# Nanobody design review: a Solanaceae ubiquitin-like domain-containing protein

Target, a ubiquitin-like domain-containing protein from Solanaceae, or one domain of it: MAGGPRIRIKVESPTSKFYTEVRGNSTVKELMKIIIKVWGDEYMSVYHKSTKMKSDQPLSAYHIKDGSIVKIKIFAEPPDEPPQRPTWTRQPLASGHST

Starting nanobody, numbered sequentially along the chain: EVQLVESGGGLVQPGGSLRLSCAASGRTSSINDMAWFRQAPGQEREFVAGIDVREGIFLYADSVRGRFTNSRDNSKNTLYLQMNSLRAEDTAVYYCAATTDPDNIRFMEPPSFDYWGQGTLVTVSS

Folding the sequences together gives this model.
Amino acid sequence: MAGGPRIRIKVESPTSKFYTEVRGNSTVKELMKIIIKVWGDEYMSVYHKSTKMKSDQPLSAYHIKDGSIVKIKIFAEPPDEPPQRPTWTRQPLASGHST
Amino acid sequence: EVQLVESGGGLVQPGGSLRLSCAASGRTSSINDMAWFRQAPGQEREFVAGIDVREGIFLYADSVRGRFTNSRDNSKNTLYLQMNSLRAEDTAVYYCAATTDPDNIRFMEPPSFDYWGQGTLVTVSS
Repeated sequence: MAGGPRIRIKVESPTSKFYTEVRGNSTVKELMKIIIKVWGDEYMSVYHKSTKMKSDQPLSAYHIKDGSIVKIKIFAEPPDEPPQRPTWTRQPLASGHST
Repeated sequence: EVQLVESGGGLVQPGGSLRLSCAASGRTSSINDMAWFRQAPGQEREFVAGIDVREGIFLYADSVRGRFTNSRDNSKNTLYLQMNSLRAEDTAVYYCAATTDPDNIRFMEPPSFDYWGQGTLVTVSS
């Protein structure tokens, strides 16, 4: 049995929005799965007001109630060191390196 | 091998109501997601409302917030869309869509759905 009464929240990205129902005792991770289903499998951070929410915490820890707005930032991939510039060198010959 | 048949479209005055039905048949136990899309003349299909059947998650486009309600009768494999407070901009052909893909994502986008009905016309007179 899923726990807690359902609440209706608005989810906003910079360019789009939708409404969904969640349980008040749902985790942030469970909400993120819904968001991935709607917008795709992407790296994201989720916020209530200005507070970044941790995925392992319940929504109630951030005072999410019926009518609350959760905002997200979506990243194409996690920030990392810049990739090395590709170097175009001679294409090695397949199995011809014996010469 | 999922067939979808929409019904309930018609002519209605602004502020009126309609209830659309989408009856699913065939391999209905394999359906993972169902949704309503609409298409006005010269426009692309746009998401209206949908359901993840397995998780019981309901989703709505912002444009229909508070005016439209999805419901489902599991015993009849029928998805309903109750449309209230209709406006001229709601005039469109409404399509029911479904997919059997348990890993479906980008739920609000038409390519995420494999099965489509032929549509039912809703006209909000002006």

Every structure and effect on binding described here is computed, not measured.

## Round 1: I57W

The binder's I57, in CDR2, rests against the target's I34. Under I57W, the interface is predicted to be about as strong as before, and the starting design stays. Tryptophan reaches target I34 and K37, but binder D52 and N104 each lose a contact with K37, which may offset the gain.

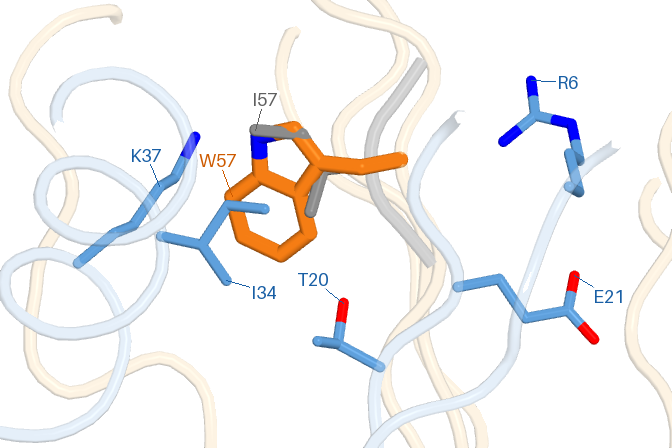
I57W near target I34 and K37, with the old side chain gray, the new one orange and target residues blue. Each close-up shows one of several predicted models, with close polar atoms joined by dashes; a bond that most other predictions lack is treated as absent in the text.

## Round 2: I105W

In CDR3, I105 lies against target K37 and G40. If I105W goes ahead, the best design so far is expected to remain the better binder. The variant has no reliable placement, so crowding by the large ring is only a guess.

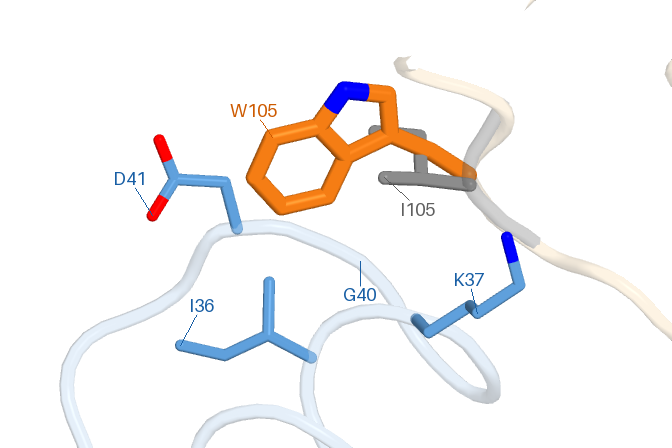
I105W overlaid on the earlier pose, beside target K37 and G40.

## Round 3: N104Q

CDR3's N104 has a backbone hydrogen bond with target K37. N104Q probably leaves the modelled binder holding less tightly and is dropped. The swap adds just one methylene, and there is no dependable pose to explain the loss.

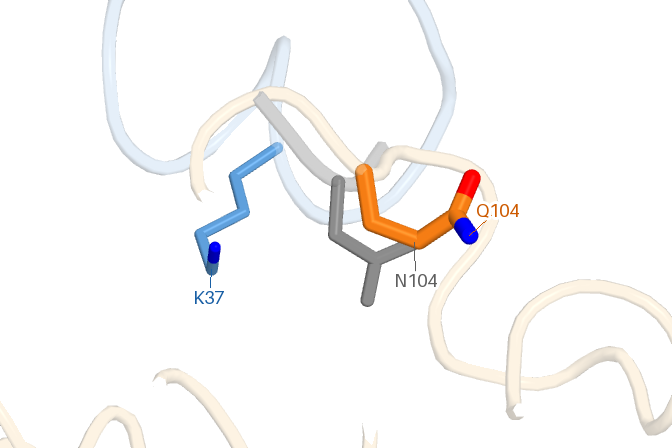
N104Q overlaid on the earlier pose, beside target K37.

## Round 4: R106K, F107W and M108D

In CDR3, R106 and F107 both hydrogen-bond to target K37, backbone to backbone, while M108 touches target F18 and V38. Under the three swaps, the predicted interface weakens, so none is kept. The pose is uncertain. Aspartate may be costly against hydrophobic side chains, but no single swap can be blamed.

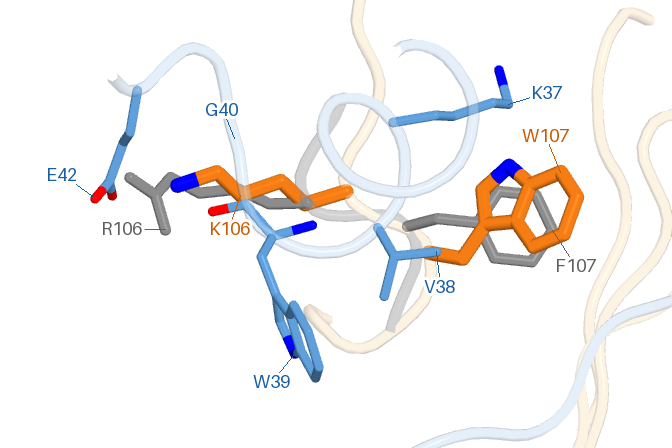
R106K and F107W overlaid on the earlier pose, near target K37, V38 and W39.

## Round 5: R106N

Besides its bond to target K37, the binder's R106 leans on target W39 and hydrogen-bonds to its backbone. With R106N, the best design so far is roughly matched in predicted binding and stays. Asparagine gives up W39 but retains the K37 bond, suggesting that the main chain matters more here.

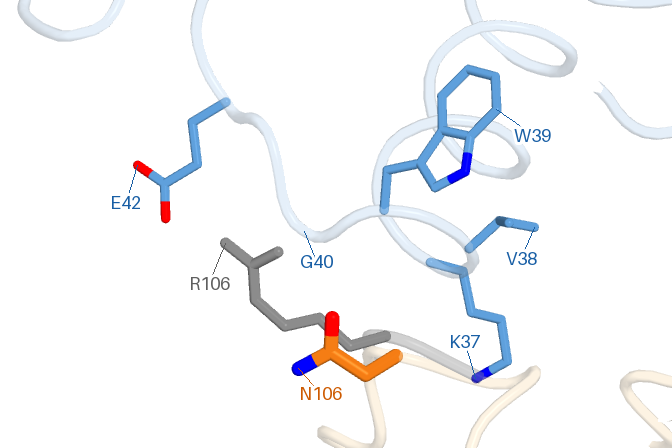
R106N beside target K37 and W39.

## Round 6: D33E, L59S and M108W

CDR1's D33 forms a salt bridge with target K37, while CDR2's L59 and CDR3's M108 cover target F18 and V38. Together, these swaps are predicted to loosen binding and are discarded. No trustworthy pose emerges. A displaced charge, lost hydrophobic cover or extra bulk could each contribute.

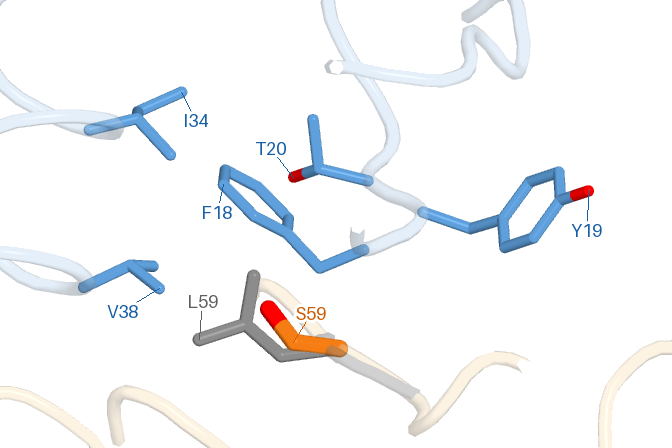
L59S overlaid on the earlier pose, near target F18 and V38.

## Round 7: I57G

I57G removes the binder side chain that meets target I34. Under this swap, the computed interface becomes weaker, so isoleucine stays. The pose is unresolved, but since tryptophan is tolerated, the position seems to need some hydrophobic bulk. Glycine may also loosen the loop.

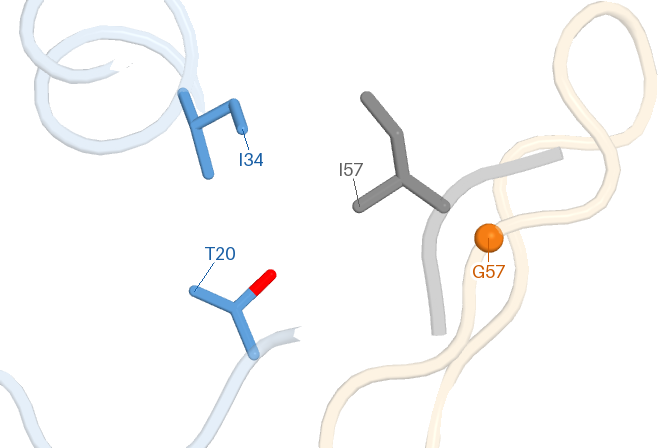
I57G overlaid on the earlier pose, beside target T20 and I34.

## Round 8: I105Q

I105Q puts a polar amide where the binder's isoleucine meets target K37 and G40. With it, the best design so far is outperformed in predicted binding, and the swap carries forward. Q105 touches target I36 and G40, while binder N104 loses its bond to K37. A slim, flexible, polar side chain plausibly suits this helix end better than isoleucine or tryptophan.

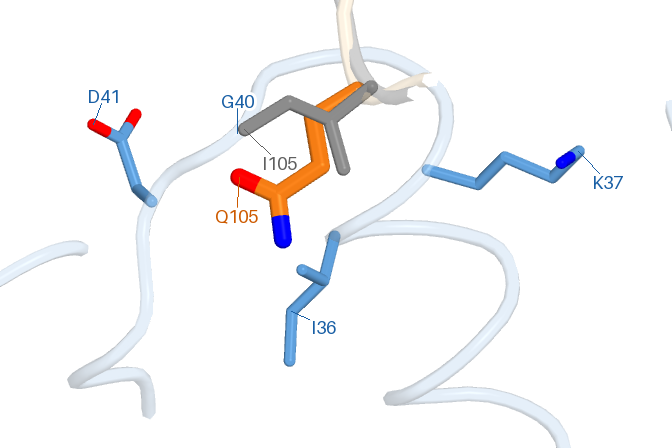
I105Q among target I36, K37, G40 and D41.

## Round 9: G56E

CDR2's G56 has no persistent contact with the target. G56E probably leaves the modelled binder holding about as tightly and is not adopted. Glutamate forms a salt bridge with target R6, while binder R106 loses its hydrogen bond to target W39. The new ion pair may barely repay the cost of shedding water.

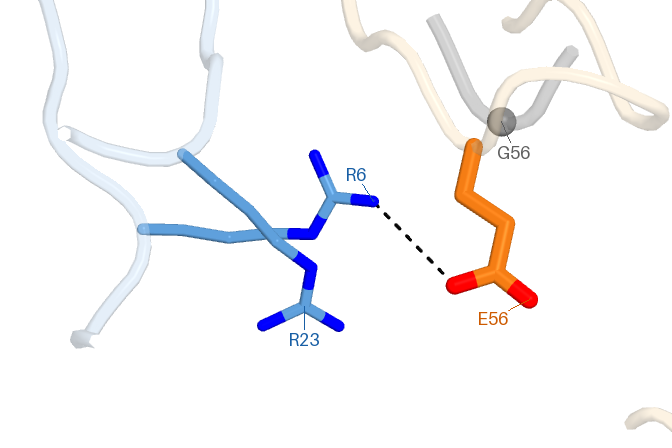
G56E with target R6 and R23.

## Round 10: F107Q

The binder's F107 lies against target K37 as well as bonding to its backbone. Under F107Q, the predicted interface becomes much weaker, and phenylalanine stays. The variant cannot be placed reliably. Glutamine could make the same backbone bond, so the missing ring is the likely cause.

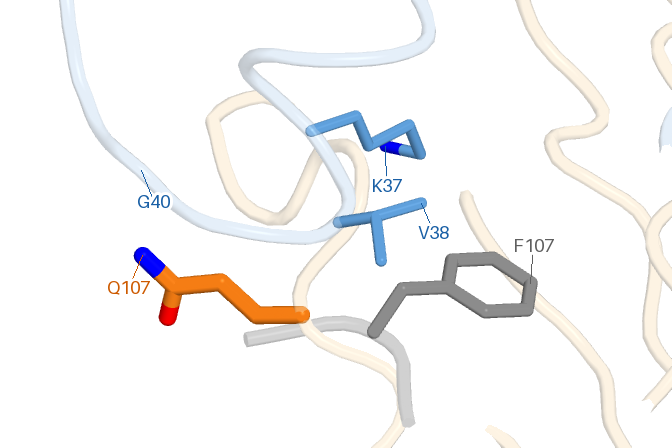
F107Q overlaid on the earlier pose, near target K37 and V38.

## Round 11: E55D, F58L and L59Y

All three positions are in CDR2. E55 has no lasting target contact, F58 touches target R6 and E21 and makes backbone hydrogen bonds with T20 and E21, and L59 covers target F18 and V38. If these swaps go ahead, the best design so far is predicted to be outperformed, so all three carry forward.

D55 still makes no lasting contact, and L58 loses target R6 but keeps the backbone bonds. Y59 adds target I34 and K37, although binder R54 now sits near the like-charged K37. Broader packing may help, but no swap is isolated.

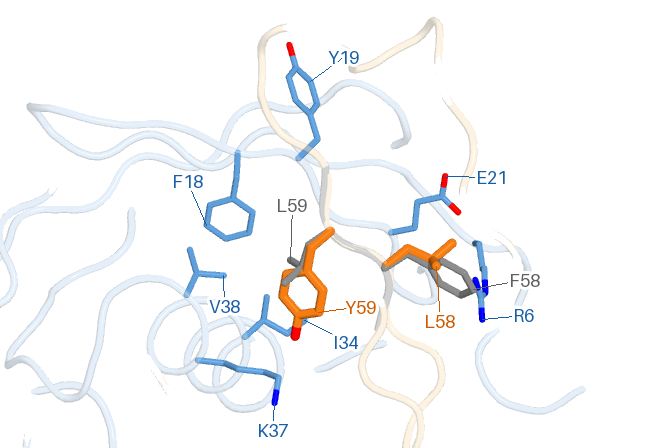
L59Y and F58L near target F18, E21, I34 and V38, with the old binder overlaid on the new pose.

## Round 12: P111G

CDR3's P111 does not steadily touch the target. P111G is expected to leave the binder holding more tightly and is kept. Glycine makes no steady contact either, but binder Q105 gains a backbone-to-backbone hydrogen bond with target G40. Removing proline's constraint may let the loop settle closer.

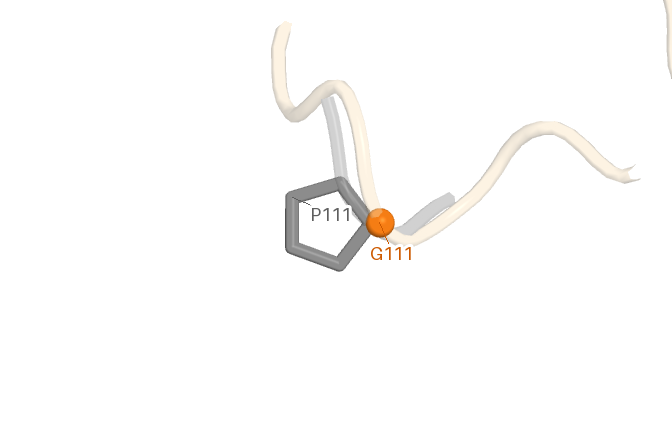
P111G, with no target residue near enough to draw.

## Round 13: Y59I

The binder's Y59 spans target F18, I34, K37 and V38. Under Y59I, the modelled interface becomes stronger, and the swap carries forward. Isoleucine retains the three hydrophobic partners, and binder F107 now reaches target V38. A compact nonpolar side chain seems to fit this patch while letting its neighbours close in.

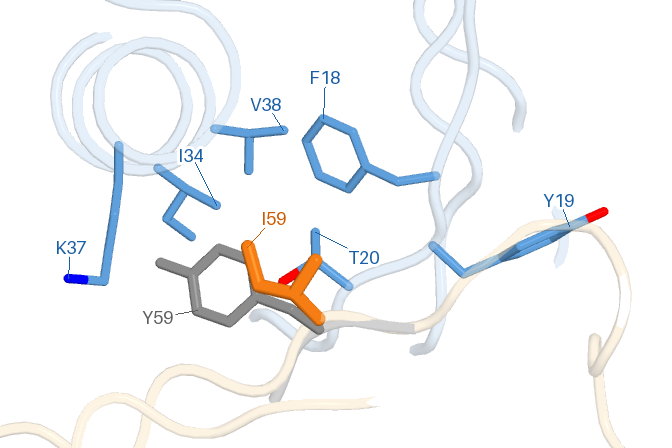
Y59I among target F18, I34, K37 and V38.

## Round 14: F107D

The binder's F107 now contacts both target K37 and V38. If F107D goes ahead, the best design so far remains by far the better predicted binder. No credible pose results. As with glutamine, lost nonpolar packing is the likely reason, and a negative charge near K37 apparently cannot replace it.

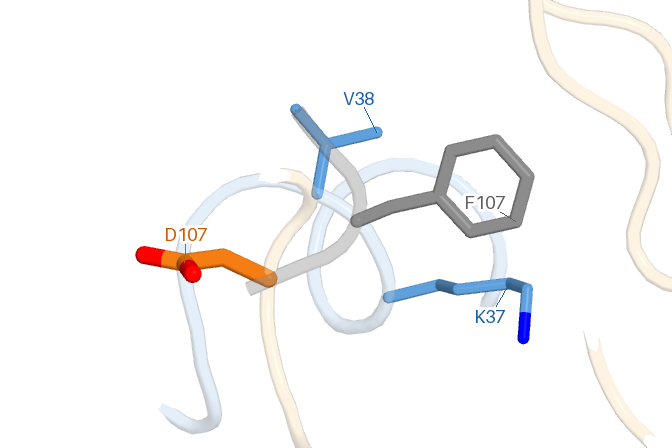
F107D overlaid on the earlier pose, beside target K37 and V38.

## Round 15: D33T, D52N and L58F

CDR1's D33 and CDR2's D52 both form salt bridges with target K37, while binder L58 meets target T20 and E21. The three swaps are predicted to leave binding far looser and are dropped. The pose is uncertain. Neutralising both aspartates is the likeliest cause, since earlier designs tolerate F58, but the effects are not separated.

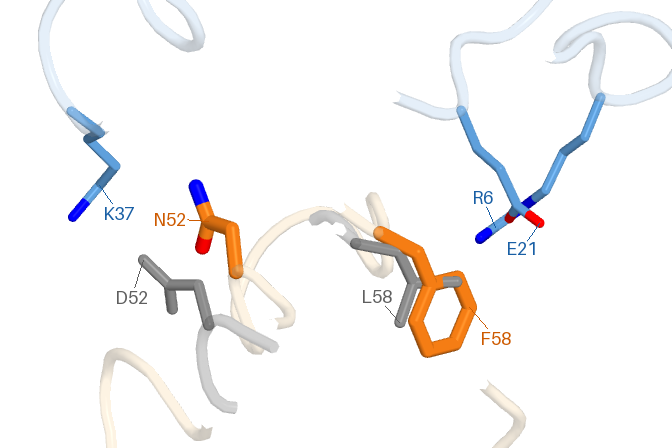
L58F and D52N overlaid on the earlier pose, near target R6, E21 and K37.

## Round 16: M108W

The binder's M108 sits against target F18 and V38. Under M108W alone, the computed interface becomes much weaker, so methionine stays. Tryptophan trades target F18 for W39 while keeping V38. Binder Q105 loses its backbone bond with target G40, and binder F107 loses V38, suggesting that the bulky ring displaces the loop.

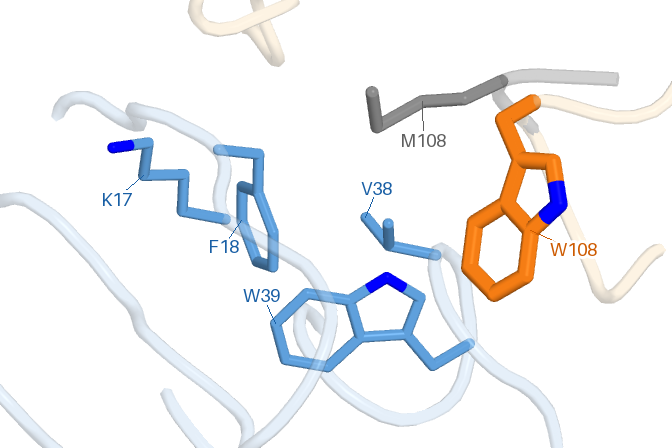
M108W near target F18, V38 and W39.

## The resulting design

The best design overall carries E55D, F58L, L59I, I105Q and P111G. It is predicted to bind far better than the start, with moderate confidence in its modelled interface.

Final sequence: EVQLVESGGGLVQPGGSLRLSCAASGRTSSINDMAWFRQAPGQEREFVAGIDVRDGILIYADSVRGRFTNSRDNSKNTLYLQMNSLRAEDTAVYYCAATTDPDNQRFMEPGSFDYWGQGTLVTVSS

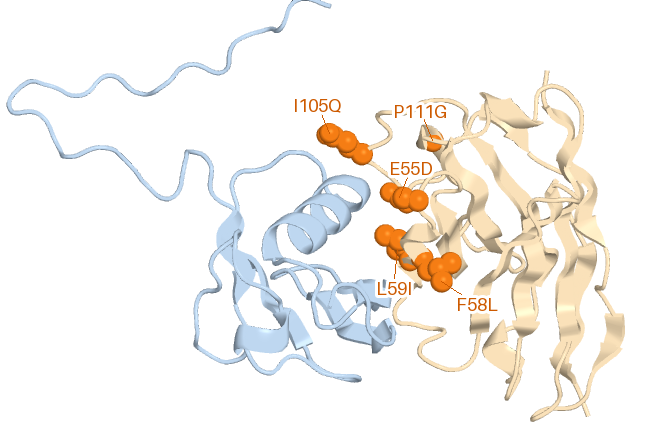
The final complex, with the target pale blue, the binder pale orange and side chains that differ from the start as orange spheres.

## What this target wants

The predictions favor a binder that surrounds target K37, with acidic side chains at binder positions 33 and 52, backbone bonds from 106 and 107, and phenylalanine at 107. For the target's hydrophobic F18, I34 and V38, they favor medium-sized nonpolar residues: isoleucine at 57 and 59, and methionine at 108.

At the edge, they favor glutamine at 105, beside target G40 and D41, and glycine over proline at 111. Binder L58 and Y60 make backbone bonds along the target's Y19 to E21 strand, and binder D62 pairs with target K10 and K17, though positions 60 and 62 are untested.

The predictions argue against polar replacements at 107, tryptophan at 105 or 108, glycine at 57, glutamine at 104 and, probably, neutralising both aspartates. Extra contacts from tryptophan at 57 or glutamate at 56 bring no clear predicted gain, so fit appears to matter more than reach.